# Designing a minibinder for a Bacteroidales pyrophosphokinase

The target is 2-amino-4-hydroxy-6-hydroxymethyldihydropteridine pyrophosphokinase from Bacteroidales.

Target sequence: MQVVTILGSNSGNKRQLITEAIRILSSTEQWVMASSFYETAPWGFECDENFLNQVVVFQTRLSAFDFLQRCLETEKRLGRIRLAGGPRYSSRPIDIDLLFYDSVILNTPDLILPHPRMQERNFVLTPLAEILPDFVHPVFQKTIATLLQECPDKLEARKLPDQSCF

Starting minibinder sequence: FSNERPPTMEDDIRLFILYMREYIRMIIRAIRNGSSRAEIRQIIRQMLDYIRRFLREIREHFQ

In silico complex, binder last:
Amino acid sequence: MQVVTILGSNSGNKRQLITEAIRILSSTEQWVMASSFYETAPWGFECDENFLNQVVVFQTRLSAFDFLQRCLETEKRLGRIRLAGGPRYSSRPIDIDLLFYDSVILNTPDLILPHPRMQERNFVLTPLAEILPDFVHPVFQKTIATLLQECPDKLEARKLPDQSCF
Amino acid sequence: FSNERPPTMEDDIRLFILYMREYIRMIIRAIRNGSSRAEIRQIIRQMLDYIRRFLREIREHFQ
């Protein structure tokens, strides 16, 4: 089963946190491909830092629920490192969201697939279209490229340069 | 998505209308294409599950 994820961070060493999350997930699930990093402005005035996002595709034998559990464990592990001696409302340094699990449609309290708001967010569609432009959304029956073209979001996602371009 | 503000009730209603339209289209297409009764029932189940979730989200806005 192909699982499409988006990883995000807005605090600390954002690239390193996302990279470490990928390392943890890749230890048990087959890494397939990843987008560039993309940067977006924060949605409110409570945060001083931009959000950094990357779309990553894995191959898994886990169910969608078991894969989600691995993602939650990874978030907690990386947040636990940051939460040692931290304040009561410590930010989660990394978020891992599922966008697709093949073409499965689920609407459960614990897991909704495809992610219900992705079609309206540049920070999701822009990196996703970089690596999977021709993938067909199972509900909207449109390619990711078409969803990006039609996206009403005004907040642009800026592609960051790849430091390993050599 | 943690890098977004929480959805408003207006956001939830707009999304509901969008998805209901798409689920109805899926049902109509499945009927036209002669899909099995089981396939059509599964699409209807996903639509009904979405409706139940939407009603919960609306109640939360009034709490």

All structures and binding changes here come from a computational assessment of predicted interfaces, not from measurement.

## Round 1: Y19F

Binder Y19, in helix 1, rests against target P116, V139 and F140 and hydrogen-bonds to the P116 backbone. Does the binder attach better after Y19F?

No, it is predicted to attach far less well, and the starting design remains the parent. The model cannot place the mutant reliably. Phenylalanine lacks only the hydroxyl, which suggests that this group matters here, through either its hydrogen bonding or its general polarity.

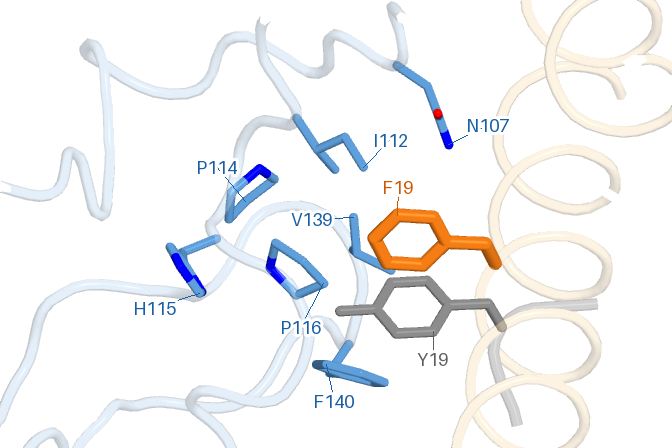
Y19F is shown with the old side chain in gray, the new one in orange and target residues, including P116, V139 and F140, in blue. Only one of the repeated predictions is pictured each time, with dashes for its possible hydrogen bonds; the text goes by what most predictions agree on, which may be fewer bonds.

## Round 2: R5Y

R5, in the binder's N-terminal loop, lies against target W43. What happens to binding when the binder carries R5Y?

Binding probably deteriorates sharply, so the mutation is dropped. No trustworthy bound arrangement emerges. Arginine can lay its positive charge over a tryptophan ring, an attraction that tyrosine may be unable to replace.

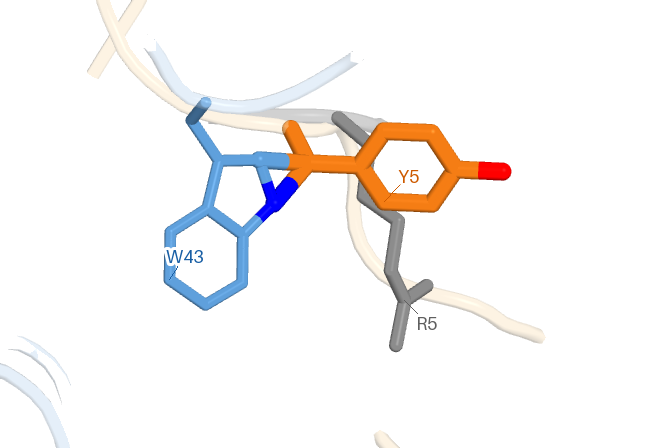
R5Y is shown beside target W43.

## Round 3: R56L

Binder R56, in helix 2, touches target P109. Should you worry that R56L might wreck binding?

Yes, binding is predicted to worsen, and R56 stays. Leucine makes no lasting target contact, perhaps because it lacks arginine's reach. Elsewhere, target R117 trades its salt bridge with binder E4 for one with D12 and meets binder P7 and L15.

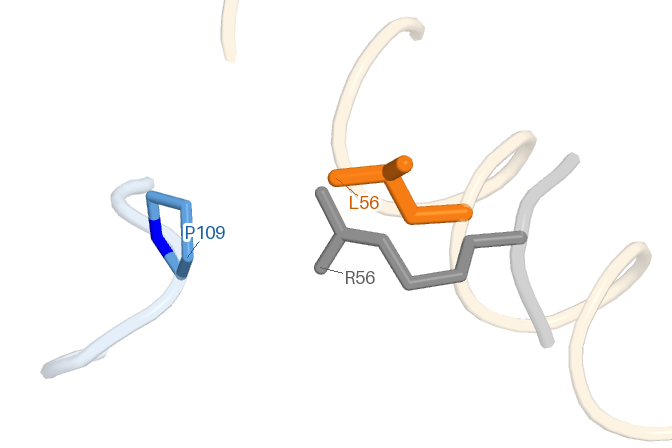
R56L is shown with target P109.

## Round 4: F1R and R56H

F1, at the tip of the binder's loop, nestles among target D97, L99, H115, M118, F123 and V124, while binder R56 touches target P109. Would ordering F1R with R56H give you a better binder?

No, the prediction is a far worse binder, and neither mutation is kept. R1 lies against target S91 instead, and H56 has no stable partner. Binder S2 also loses target D95, and binder M26 loses target V139. A charge plausibly suits F1's largely hydrophobic pocket poorly, but the two mutations' effects cannot be separated.

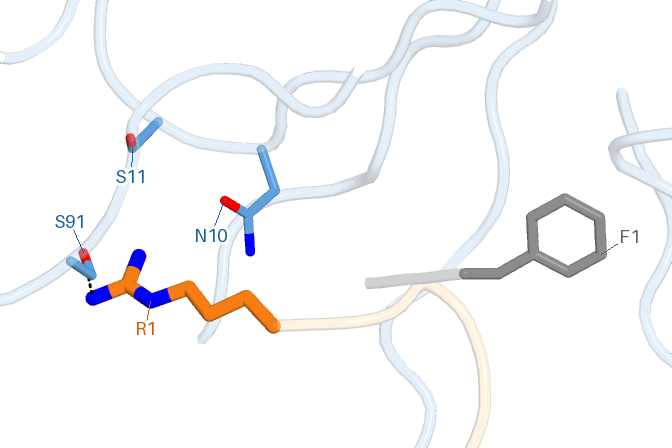
F1R is shown near target N10, S11 and S91, with the old binder laid onto the new pose.

## Round 5: Y50F

Binder Y50, in helix 2, sits against target N107. Would Y50F help or hurt the interaction?

It is predicted to help, and this design becomes the parent. F50 only grazes N107, and binder Q46 loses its backbone hydrogen bond to that residue. Target R117 shifts from binder E4 toward P7, D12 and L15, but the same shift accompanies a loss in round 3, so the contacts do not explain the gain.

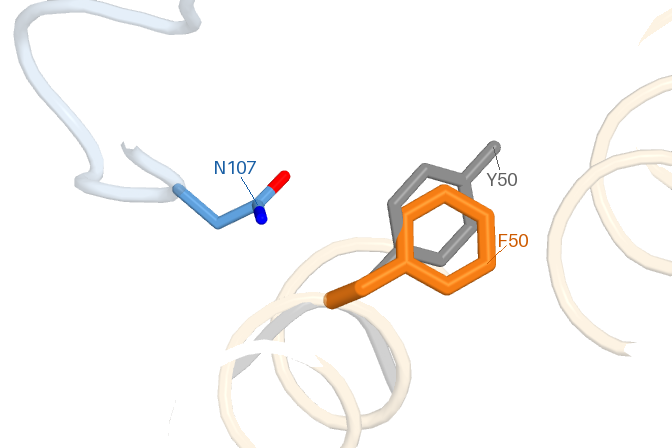
Y50F is shown beside target N107.

## Round 6: L18M

Binder L18, in helix 1, contacts target Q119 and F140. After L18M, does the binder attach better than before?

No, it is predicted to attach about as before, so L18 stays. Methionine keeps both contacts and also reaches target E120. Either hydrophobic side chain seems adequate, and an extra contact need not bring a benefit.

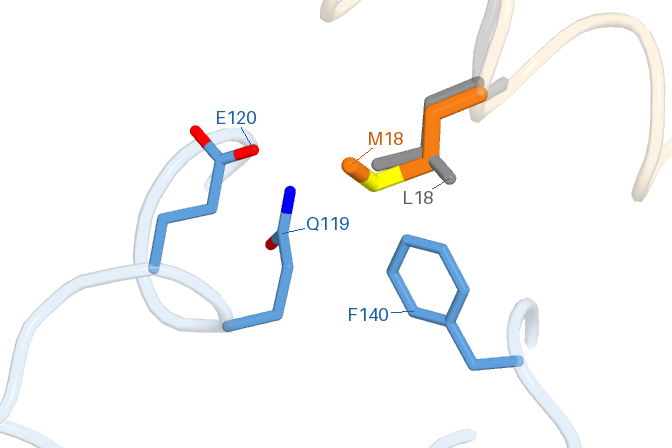
L18M is shown with target Q119, E120 and F140.

## Round 7: R5M

In the parent's loop, R5 still leans on target W43. What happens to binding with R5M?

Binding probably deteriorates greatly, and the parent stands. The predicted complex is too uncertain to read contacts from. With both an aromatic ring and a long neutral chain faring badly, arginine's charged end group looks important.

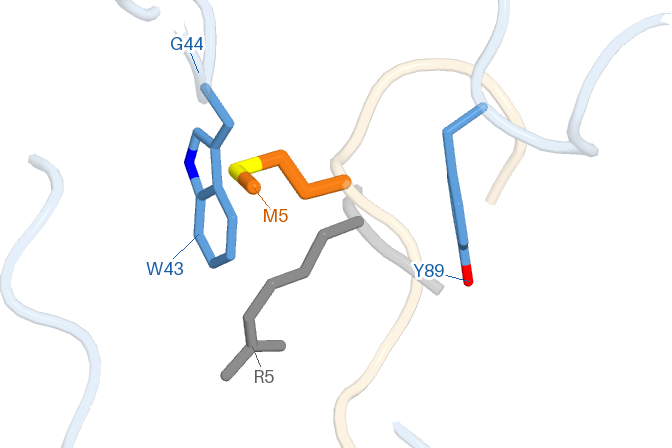
R5M is shown with target W43, G44 and Y89.

## Round 8: E4W

Binder loop residue E4 forms a salt bridge with target R121, touches F123 and hydrogen-bonds through its backbone to W43. Is there reason to fear that E4W will damage binding?

Yes, binding is predicted to worsen severely, so E4 is retained. The model finds no convincing placement for the mutant. Tryptophan removes the charge that complements target R121 and adds considerable bulk, and either could be responsible.

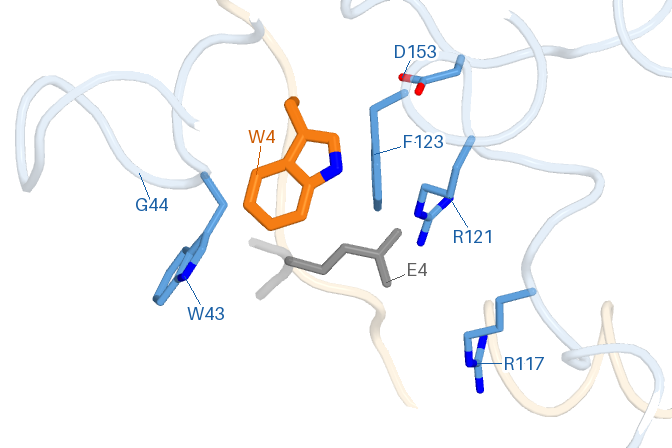
E4W is laid onto the earlier design's pose, near target W43, R117, R121 and F123.

## Round 9: E22I

Binder E22, in helix 1, lies against target V139 and F140. Would ordering E22I give you a better binder than the parent?

No, a far worse binder is expected, and the mutation is discarded. There is no dependable structure to explain why. Isoleucine looks like a match for these hydrophobic neighbors, but its branching close to the backbone may fit poorly at this point in the helix.

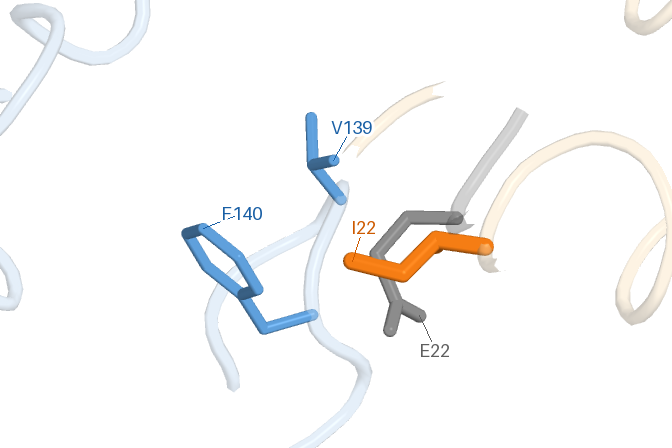
E22I is shown with target V139 and F140.

## Round 10: R53T

Binder R53, in helix 2, rests on target I112. Would R53T help or hurt?

Neither, really, according to the model, so the parent is unchanged. Threonine still touches I112, and binder Q46 regains its backbone hydrogen bond to target N107. Arginine's charge appears dispensable at this position.

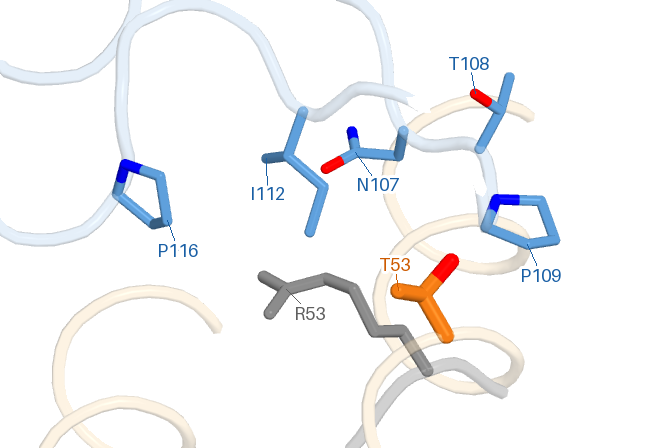
R53T is shown with target N107, P109, I112 and P116.

## Round 11: F1T

At the binder's N-terminus, F1 now contacts target R117 and R121 as well as D97, L99, H115, M118, F123 and V124. Does the binder attach better after F1T?

No, it is predicted to attach less well, and F1 stays. Threonine reaches only target D97 and F123. It is probably too small and polar to fill a pocket that suits a phenyl ring.

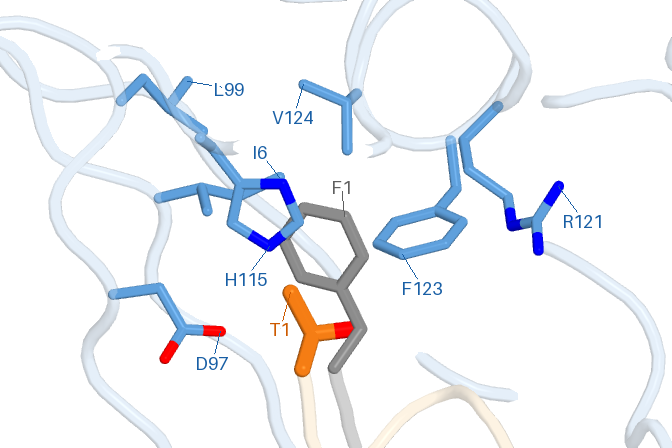
F1T is shown among target D97, L99, H115, F123 and V124.

## Round 12: R53Y

The parent still has R53 in helix 2, against target I112. What happens to binding when it carries R53Y?

Binding probably improves, and R53Y joins Y50F in the parent. Tyrosine keeps I112 and adds target P116. Binder Q46 recovers its backbone bond to target N107, while binder E4 leaves target F123. Since R53T restores that bond without benefit, the likelier cause is the ring spanning two nonpolar side chains.

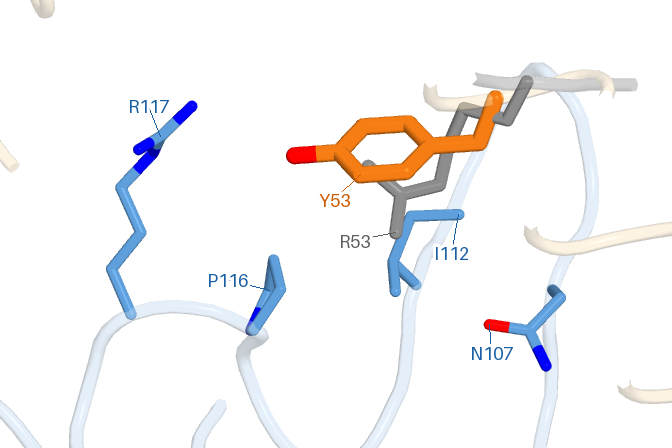
R53Y is shown with target N107, I112, P116 and R117.

## Round 13: Q46G

Binder Q46, in helix 2, lies against target I105 and hydrogen-bonds to its backbone and to N107. Should you worry about binding with Q46G?

Yes, binding is predicted to worsen, so Q46 is kept. Only the bond from the binder's backbone to target N107 survives. Losing the side chain's interactions probably explains the decline, and glycine may also loosen the helix.

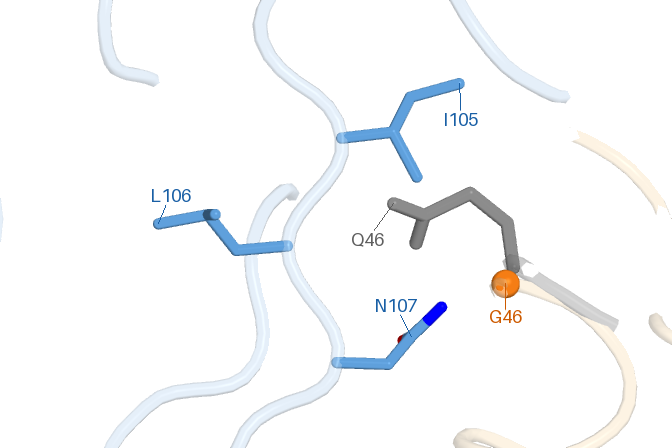
Q46G is shown with target I105, L106 and N107.

## Round 14: P7D

P7, in the binder's loop, touches target R117. Would ordering P7D get you a better binder?

No, the model suggests an equivalent one, and P7 remains. Aspartate forms salt bridges with target R117 and R121, while binder F1 loses touch with R117. The cost of stripping water from these charges may cancel their attraction.

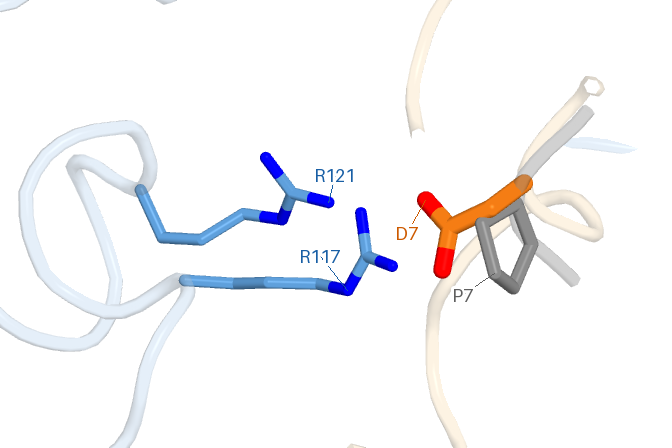
P7D is shown with target R117 and R121.

## Round 15: L15M

Binder L15, in helix 1, contacts target P116 and R117. Would L15M help or hurt the interaction?

It is expected to help, and it is carried forward. Methionine keeps the same partners, while binder R14 settles against target E120 and binder F50 against target P116. Binder F1 loses target M118, and binder Y19 loses its hydrogen bond to P116, so that bond is apparently not always essential. The flexible methionine may let the helices seat more comfortably.

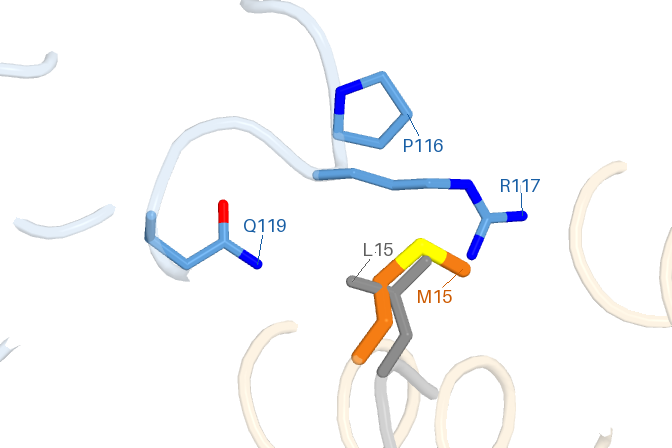
L15M is shown with target P116, R117 and Q119.

## Round 16: E22A and Y53F

Binder E22, in helix 1, touches target V139 and F140. Binder Y53, in helix 2, covers target I112 and P116 and now hydrogen-bonds to R117. What happens to binding with E22A and Y53F together?

Binding probably improves, and both are kept. A22 and F53 preserve the nonpolar contacts, though the bond to R117 goes. The binder's loop also adjusts: F1 and N3 gain backbone hydrogen bonds to target D97 and D95 respectively, N3 moves from target F51 to N10, and F1 leaves target R121. Removing polar groups beside hydrophobic surfaces may help, but neither mutation can be credited alone. Alanine's acceptance does suggest that the trouble with E22I is shape rather than lost charge.

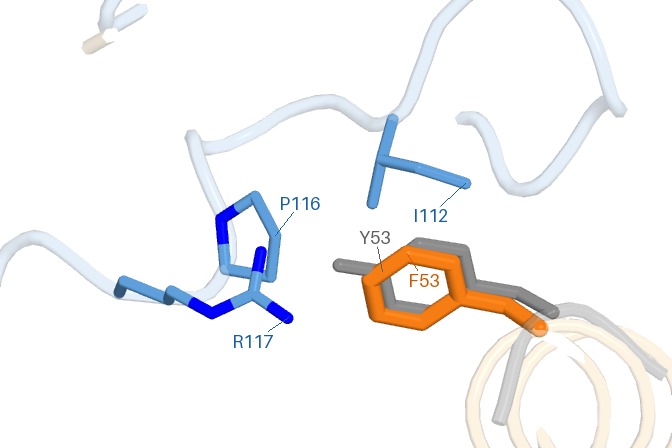
Y53F is shown with target I112, P116 and R117.

## The resulting design

The best design comes from round 16. It carries L15M, E22A, Y50F and R53F relative to the start and is predicted to bind far better, with a confidently modelled interface.

Final sequence: FSNERPPTMEDDIRMFILYMRAYIRMIIRAIRNGSSRAEIRQIIRQMLDFIRFFLREIREHFQ

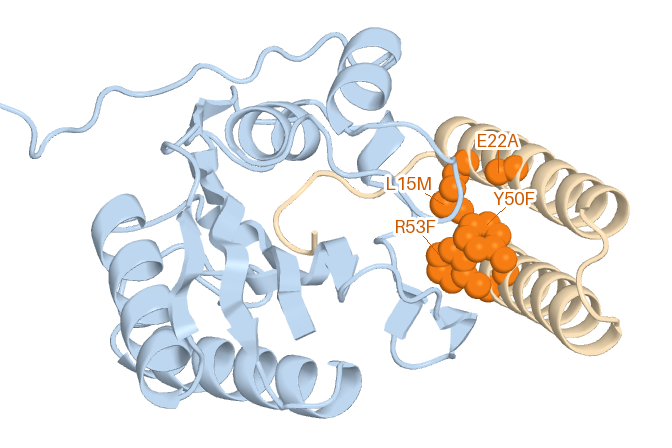
The whole final complex is shown with the target in pale blue, the binder in pale orange and the side chains that differ from the start as orange spheres.

## What this target wants from a binder

In the binder's loop, the predictions favor a large hydrophobic ring at position 1, filling the target pocket around L99, F123 and V124. They also favor glutamate at 4, facing target R121, and arginine at 5, against target W43.

Along the helices, they favor mostly nonpolar cover for target I112, P116, V139 and F140: flexible methionine at binder position 15, tyrosine at 19, phenylalanine at 50 and an aromatic ring at 53. Alanine suits position 22, at least alongside F53. Glutamine at 46 supplies hydrogen bonds to target I105 and N107, and arginine is preferred to leucine at 56.

The predictions argue against polar replacements for binder F1, neutral replacements for E4 or R5, removing the Y19 hydroxyl, isoleucine at 22 and glycine at 46. Added contacts alone, as with L18M or the salt bridges of P7D, do not ensure a predicted gain.